Scientist: The target is an anti-sigma factor antagonist from Bacillota: MDIRSEKVGDVLVVRVSGELDLATAGEFRHRVDADLDRFGSRDVVIDFSELGFLDSSGLGALLGRYRRVAERGGRVAVSGCAPHVRRVLELSGVMRIIACHPSVREAVAAFGGDTSSASGGGVP

The starting minibinder is: EDIQDAFIEIIEAAISGDADADELYDKFKEFVEDYLKENEDEDDEEEIELIEFLLEALKDFLEFMN

Where do they meet?

Colleague: The binder's first and third helices cover a largely helical patch. The target contributes hydrophobic Leu59, Leu63, Val88, Leu91, Val94 and Ile97, bordered by Arg29, Arg65, Arg67 and Arg96. All structures and outcomes here are computed predictions, unverified by measurement.

Scientist: Each mutant builds on the best design so far, the incumbent. Is I15Y with F53A expected to increase affinity?

Colleague: No, a large decrease is expected. The binder's Ile15 rests against target Tyr66 and Arg67, and its Phe53 against target Asp55, Ser56, Leu59 and Val88. The mutant cannot be placed reliably, and neither swap can be blamed alone.

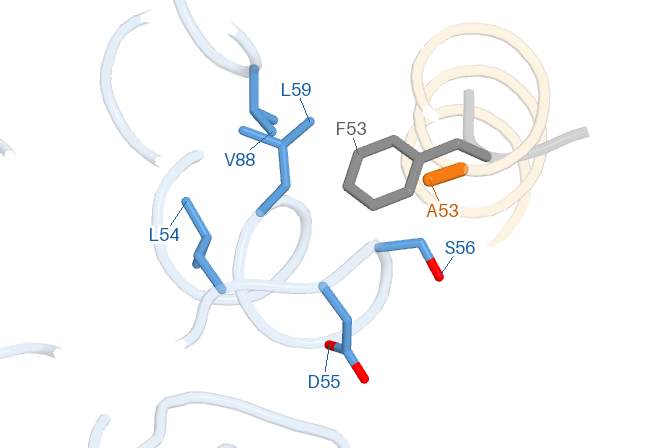
F53A beside target Asp55, Ser56, Leu59 and Val88, with the old side chain gray, the new orange and target residues blue. The close-ups each come from a single predicted structure, whose polar contacts are dashed; the description keeps to bonds found in a majority of the models.

Scientist: Is E12K with E56D something I'd regret ordering?

Colleague: Not really; predicted binding is about unchanged. Before and after, binder position 12 only grazes target Ile97, and position 56 grazes target Ser56.

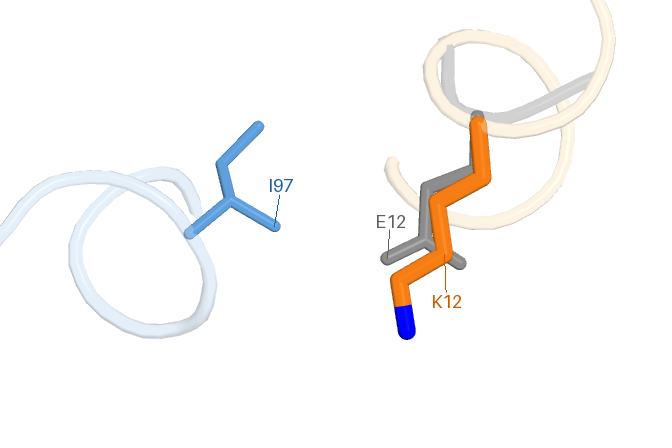
E12K beside target Ile97.

Scientist: By your best estimate, does I15V strengthen, weaken or preserve binding?

Colleague: Strengthens, by this estimate, making it the incumbent. Valine keeps the contacts with target Tyr66 and Arg67, which also gain, respectively, packing from binder Ile11 and a backbone hydrogen bond with binder Ala14. Binder Phe7 loses target Ser92. The shorter side chain may let the first helix settle closer.

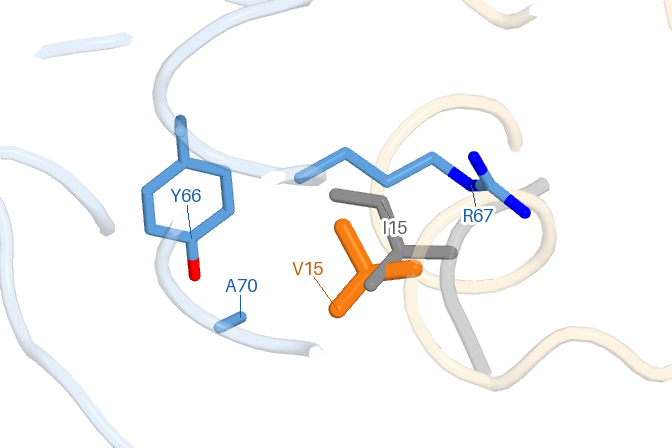
I15V beside target Tyr66, Arg67 and Ala70.

Scientist: Evaluate E12K alone: better binder, worse, or equivalent?

Colleague: Equivalent, as modelled. In the incumbent, Glu12 hydrogen-bonds to target Tyr66, whereas lysine just brushes target Ile97. That bond appears dispensable.

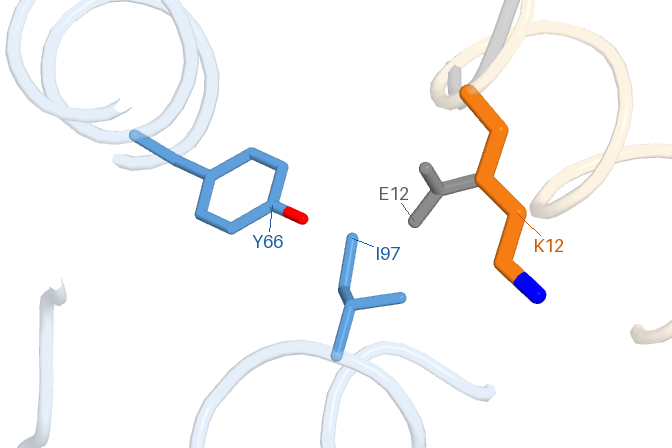
E12K beside target Tyr66 and Ile97.

Scientist: Should I expect higher affinity from I8W with F53D?

Colleague: No, expect a large decrease. Binder Ile8 nestles against target Gly93, Val94 and Ile97, where tryptophan may be too bulky, while aspartate replaces Phe53's ring with a charge. With no dependable placement for the mutant, both explanations are guesses.

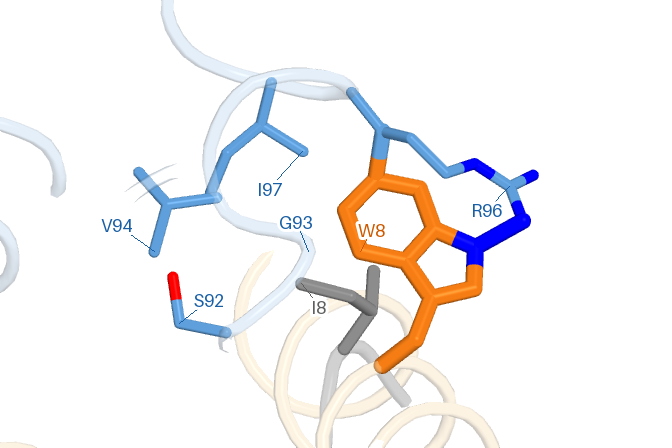
I8W beside target Gly93, Val94 and Ile97.

Scientist: Would I regret ordering F7A with A57L?

Colleague: Probably; predicted binding gets much worse. Binder position 7 loses its hold on target Leu63. At binder position 57, leucine reaches that residue and keeps target Leu59, but leaves target Ser56. Binder Gln4 and Ile8 also lose contacts, so moving bulk between helices may disturb the fit.

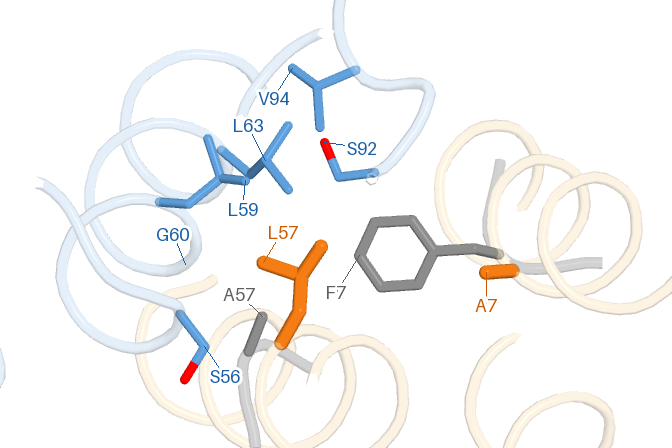
A57L and F7A beside target Ser56, Leu59 and Leu63.

Scientist: What's your estimate for L50T with F53S?

Colleague: Weaker binding, by this estimate. Threonine retains leucine's contact with target Leu91, but serine merely skims target Ser56, giving up Phe53's broad packing. That loss is the likelier cause, though the swaps aren't separated.

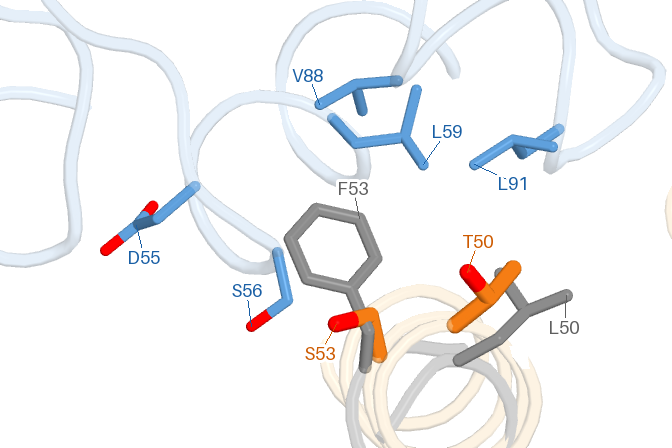
F53S and L50T beside target Ser56, Leu59, Val88 and Leu91.

Scientist: Evaluate A57P with F61I: better, worse, or equivalent?

Colleague: A far worse binder is predicted, with no trustworthy bound arrangement. Binder Ala57 sits against target Ser56 and Leu59, and binder Phe61 spans target Gly60, Leu63, Gly64 and Arg67. Proline may kink the third helix, and isoleucine may cover those glycines less well than a flat ring.

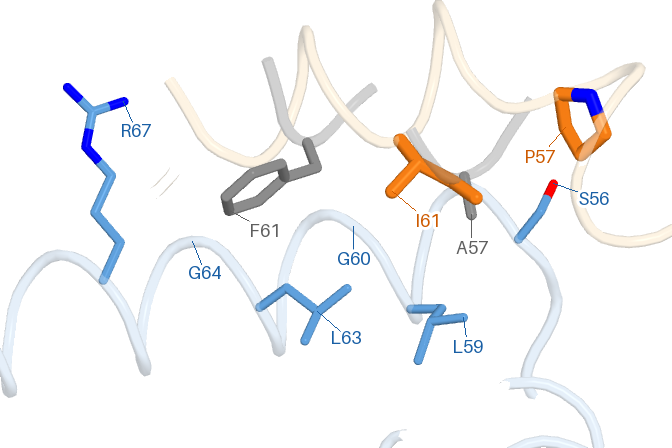
F61I and A57P beside target Leu59, Gly60, Leu63 and Gly64.

Scientist: Is E47M with M65S expected to increase affinity?

Colleague: No, little change is expected. Binder position 47 has no lasting contact either way. In the binder's tail, serine packs against and hydrogen-bonds to target Arg67, much as Met65 does.

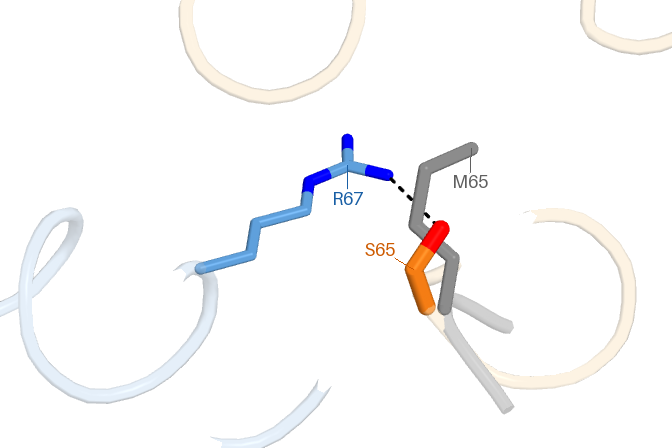
M65S beside target Arg67.

Scientist: Is D60S with F64Y an order I'd regret?

Colleague: No, predicted binding improves, and this becomes the incumbent. Binder Phe64 hardly reaches target Arg29, but tyrosine lies against target Ala25, Gly26, Arg29 and Ala61, with a backbone hydrogen bond to target Arg65. Binder Ser60 bonds to target Ser57, as aspartate does, now through that residue's backbone, and adds target Gly60. Either swap could contribute.

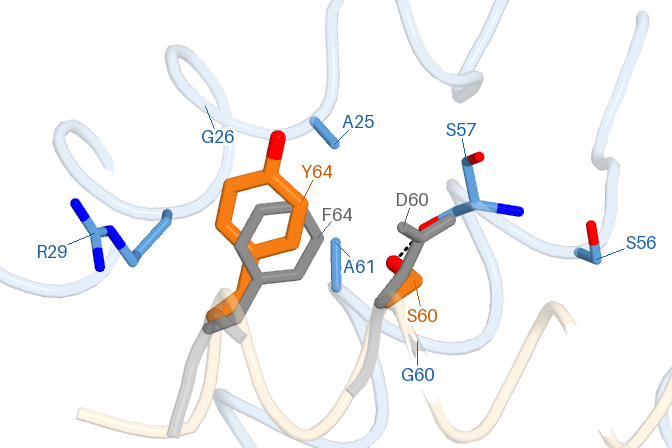
F64Y and D60S beside target Ala25, Gly26, Arg29 and Ser57.

Scientist: Does E12N with F61E strengthen, weaken or preserve binding?

Colleague: Weakens, by this estimate. Binder Glu61 forms salt bridges with target Arg29 and Arg65, but abandons the ring's contacts with target Gly60, Leu63 and Arg67. Binder Asn12 loses the hydrogen bond to target Tyr66. The new charge pairs apparently cannot repay those losses.

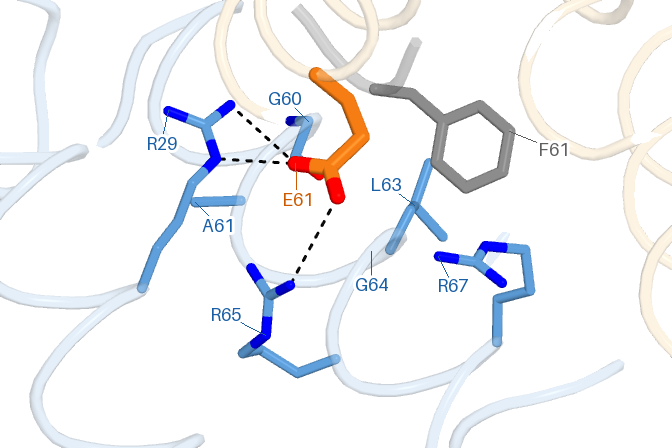
F61E beside target Arg29, Leu63, Gly64 and Arg65.

Scientist: How does E12L with I48E compare?

Colleague: Equivalent, as predicted. Binder position 12 trades target Tyr66 for Ile97, and binder position 48 makes no sustained contact in either form.

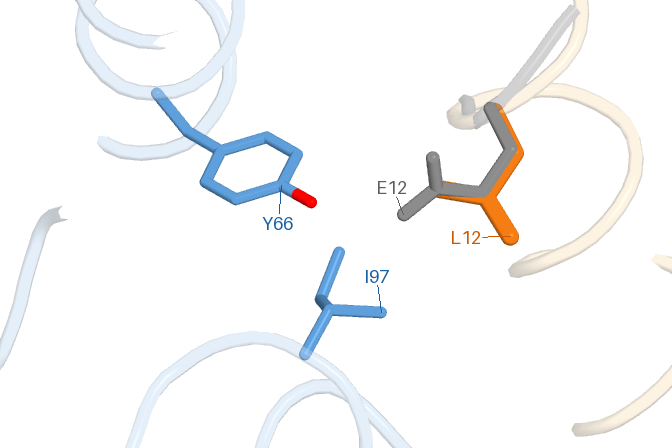
E12L beside target Tyr66 and Ile97.

Scientist: Is A14V with E56A expected to raise affinity?

Colleague: No, a decrease is expected. Binder position 14 loses its backbone hydrogen bond to target Arg67, perhaps because branched valine prevents a close approach. Binder position 56 only grazes target Ser56 either way, though its swap can't be excluded.

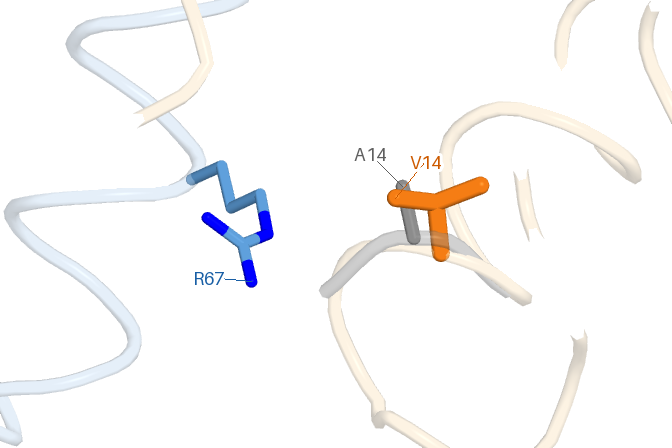
A14V beside target Arg67.

Scientist: Would I regret ordering M65D?

Colleague: Probably; modelled binding gets worse. Binder Met65 has packing and a backbone hydrogen bond with target Arg67, while aspartate finds no stable partner. Binder Tyr64 also loses target Ala25, Gly26 and Ala61.

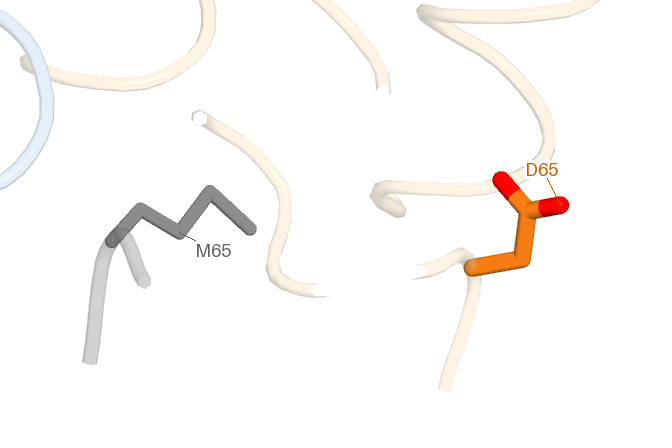
M65D, with the old binder laid onto the new pose.

Scientist: What's your best estimate for Q4P with M65D?

Colleague: Stronger binding, by this estimate, and both swaps enter the incumbent. Binder Asp65 now forms a salt bridge with target Arg65, touches target Gly64 and keeps the backbone bond to target Arg67. Proline gives up binder Gln4's hydrogen bond to target Leu91 and only brushes target Leu91, Ser92 and Gly93. Since M65D alone fares worse, Q4P makes the difference here, although its own contacts don't explain why.

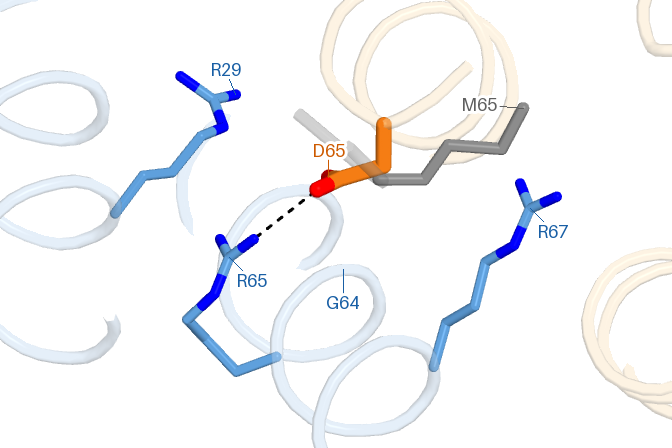
M65D beside target Gly64, Arg65 and Arg67.

Scientist: Evaluate E56G: better, worse, or equivalent?

Colleague: Equivalent, as computed. Glycine loses Glu56's hydrogen bond to target Ser56, while binder Ser60 regains one to the backbone of target Ser57, possibly compensating.

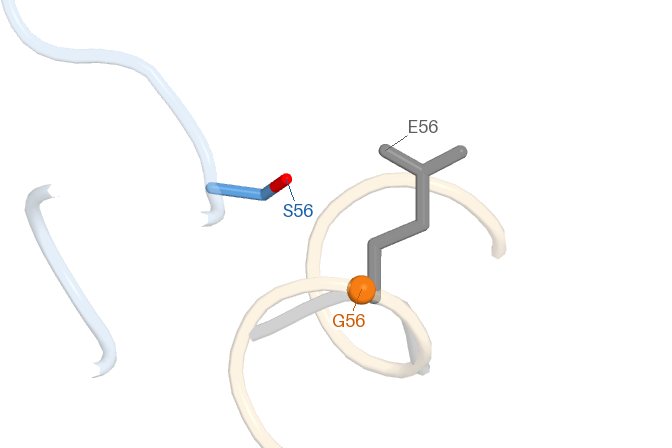
E56G beside target Ser56.

Scientist: Is I8Q with D65E expected to increase affinity?

Colleague: No, a decrease is expected. Binder Gln8 leaves target Gly93 and Val94, lying against target Arg96 and Ile97. Binder Glu65 adds a salt bridge to target Arg68 but loses the backbone bond to target Arg67. Lost hydrophobic packing is a plausible cause, but either swap could matter.

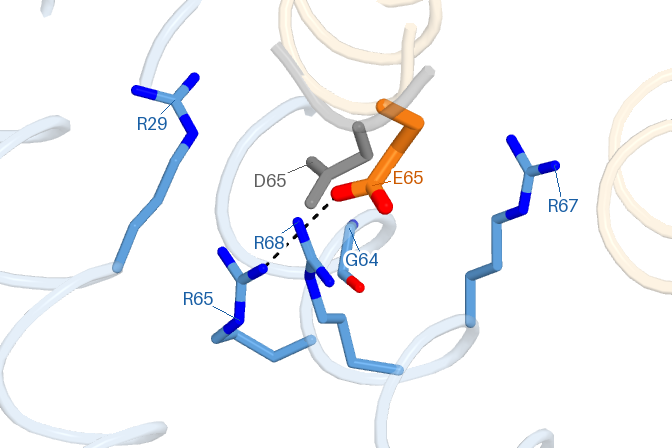
D65E beside target Arg65, Arg67 and Arg68.

Scientist: Is F53E something I'd regret ordering?

Colleague: Probably; predicted binding gets far worse. Glutamate keeps only target Ser56, losing target Asp55, Leu59 and Val88. This swap isolates binder Phe53, and suggests that a carboxylate is ill suited to a hydrophobic patch beside an aspartate.

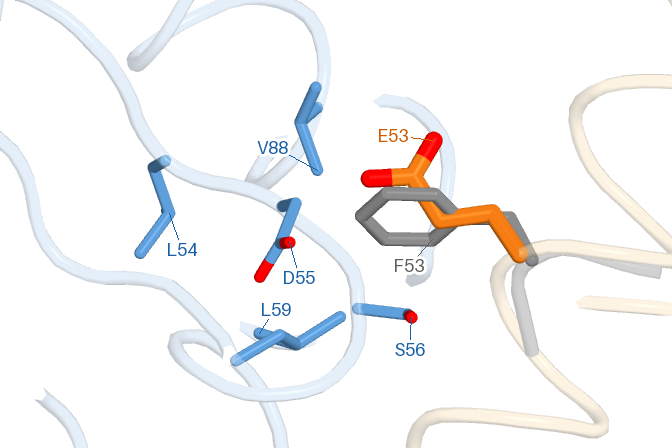
F53E beside target Asp55, Ser56, Leu59 and Val88.

Scientist: Does F53N with D65Y strengthen, weaken or preserve binding?

Colleague: Weakens, by this estimate. Asparagine hydrogen-bonds to target Ser56 but lacks the ring's packing. Tyrosine leans on target Arg67 and forfeits the salt bridge to target Arg65. Both losses may count.

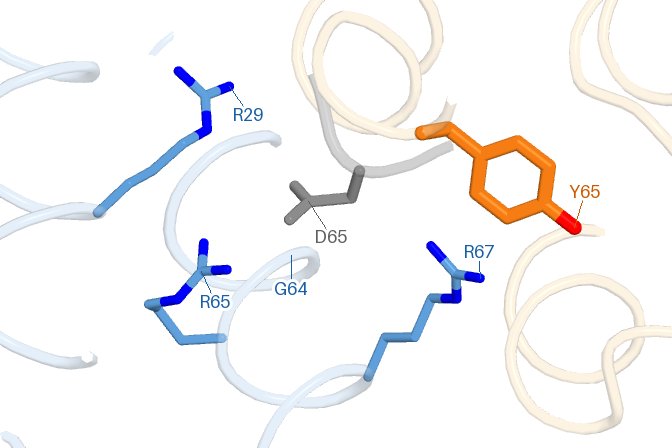
D65Y beside target Arg65 and Arg67.

Scientist: Which design is best overall?

Colleague: The one carrying Q4P, I15V, D60S, F64Y and M65D. It has a confidently modelled interface and is predicted to bind far better than the start: EDIPDAFIEIIEAAVSGDADADELYDKFKEFVEDYLKENEDEDDEEEIELIEFLLEALKSFLEYDN

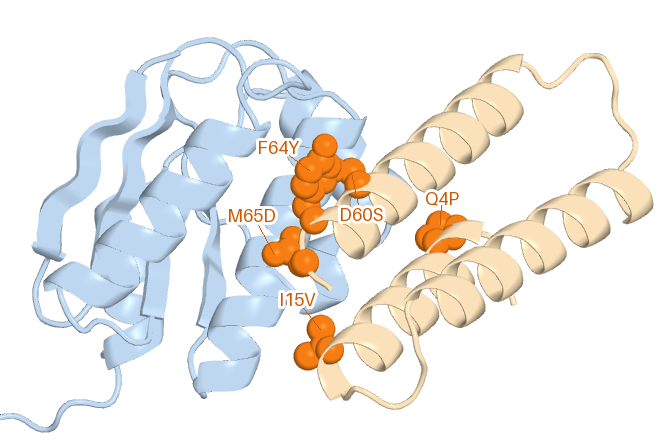
The final complex, with the target pale blue, the binder pale orange and side chains differing from the start as orange spheres.

Scientist: So what does this target want from a binder?

Colleague: The predictions favor a hydrophobic center. The clearest case is binder Phe53, over target Leu59 and Val88: every mutant replacing it fares worse. Paired swaps also support keeping binder Phe7 and Phe61 on target Leu63, and binder Ile8 on target Val94 and Ile97.

Around that center, they favor compact binder residues: Val15 and, less certainly, Ala14 and Ala57. Toward the target's arginines, they favor the polar pair Ser60 and Tyr64, which finally meet target Arg29, and Asp65 facing target Arg65, provided binder Pro4 accompanies it. Binder positions 12, 47, 48 and 56 look tolerant. The predictions argue against crowding the compact positions, putting proline within the third helix, or trading central hydrophobic packing for hydrogen bonds and salt bridges.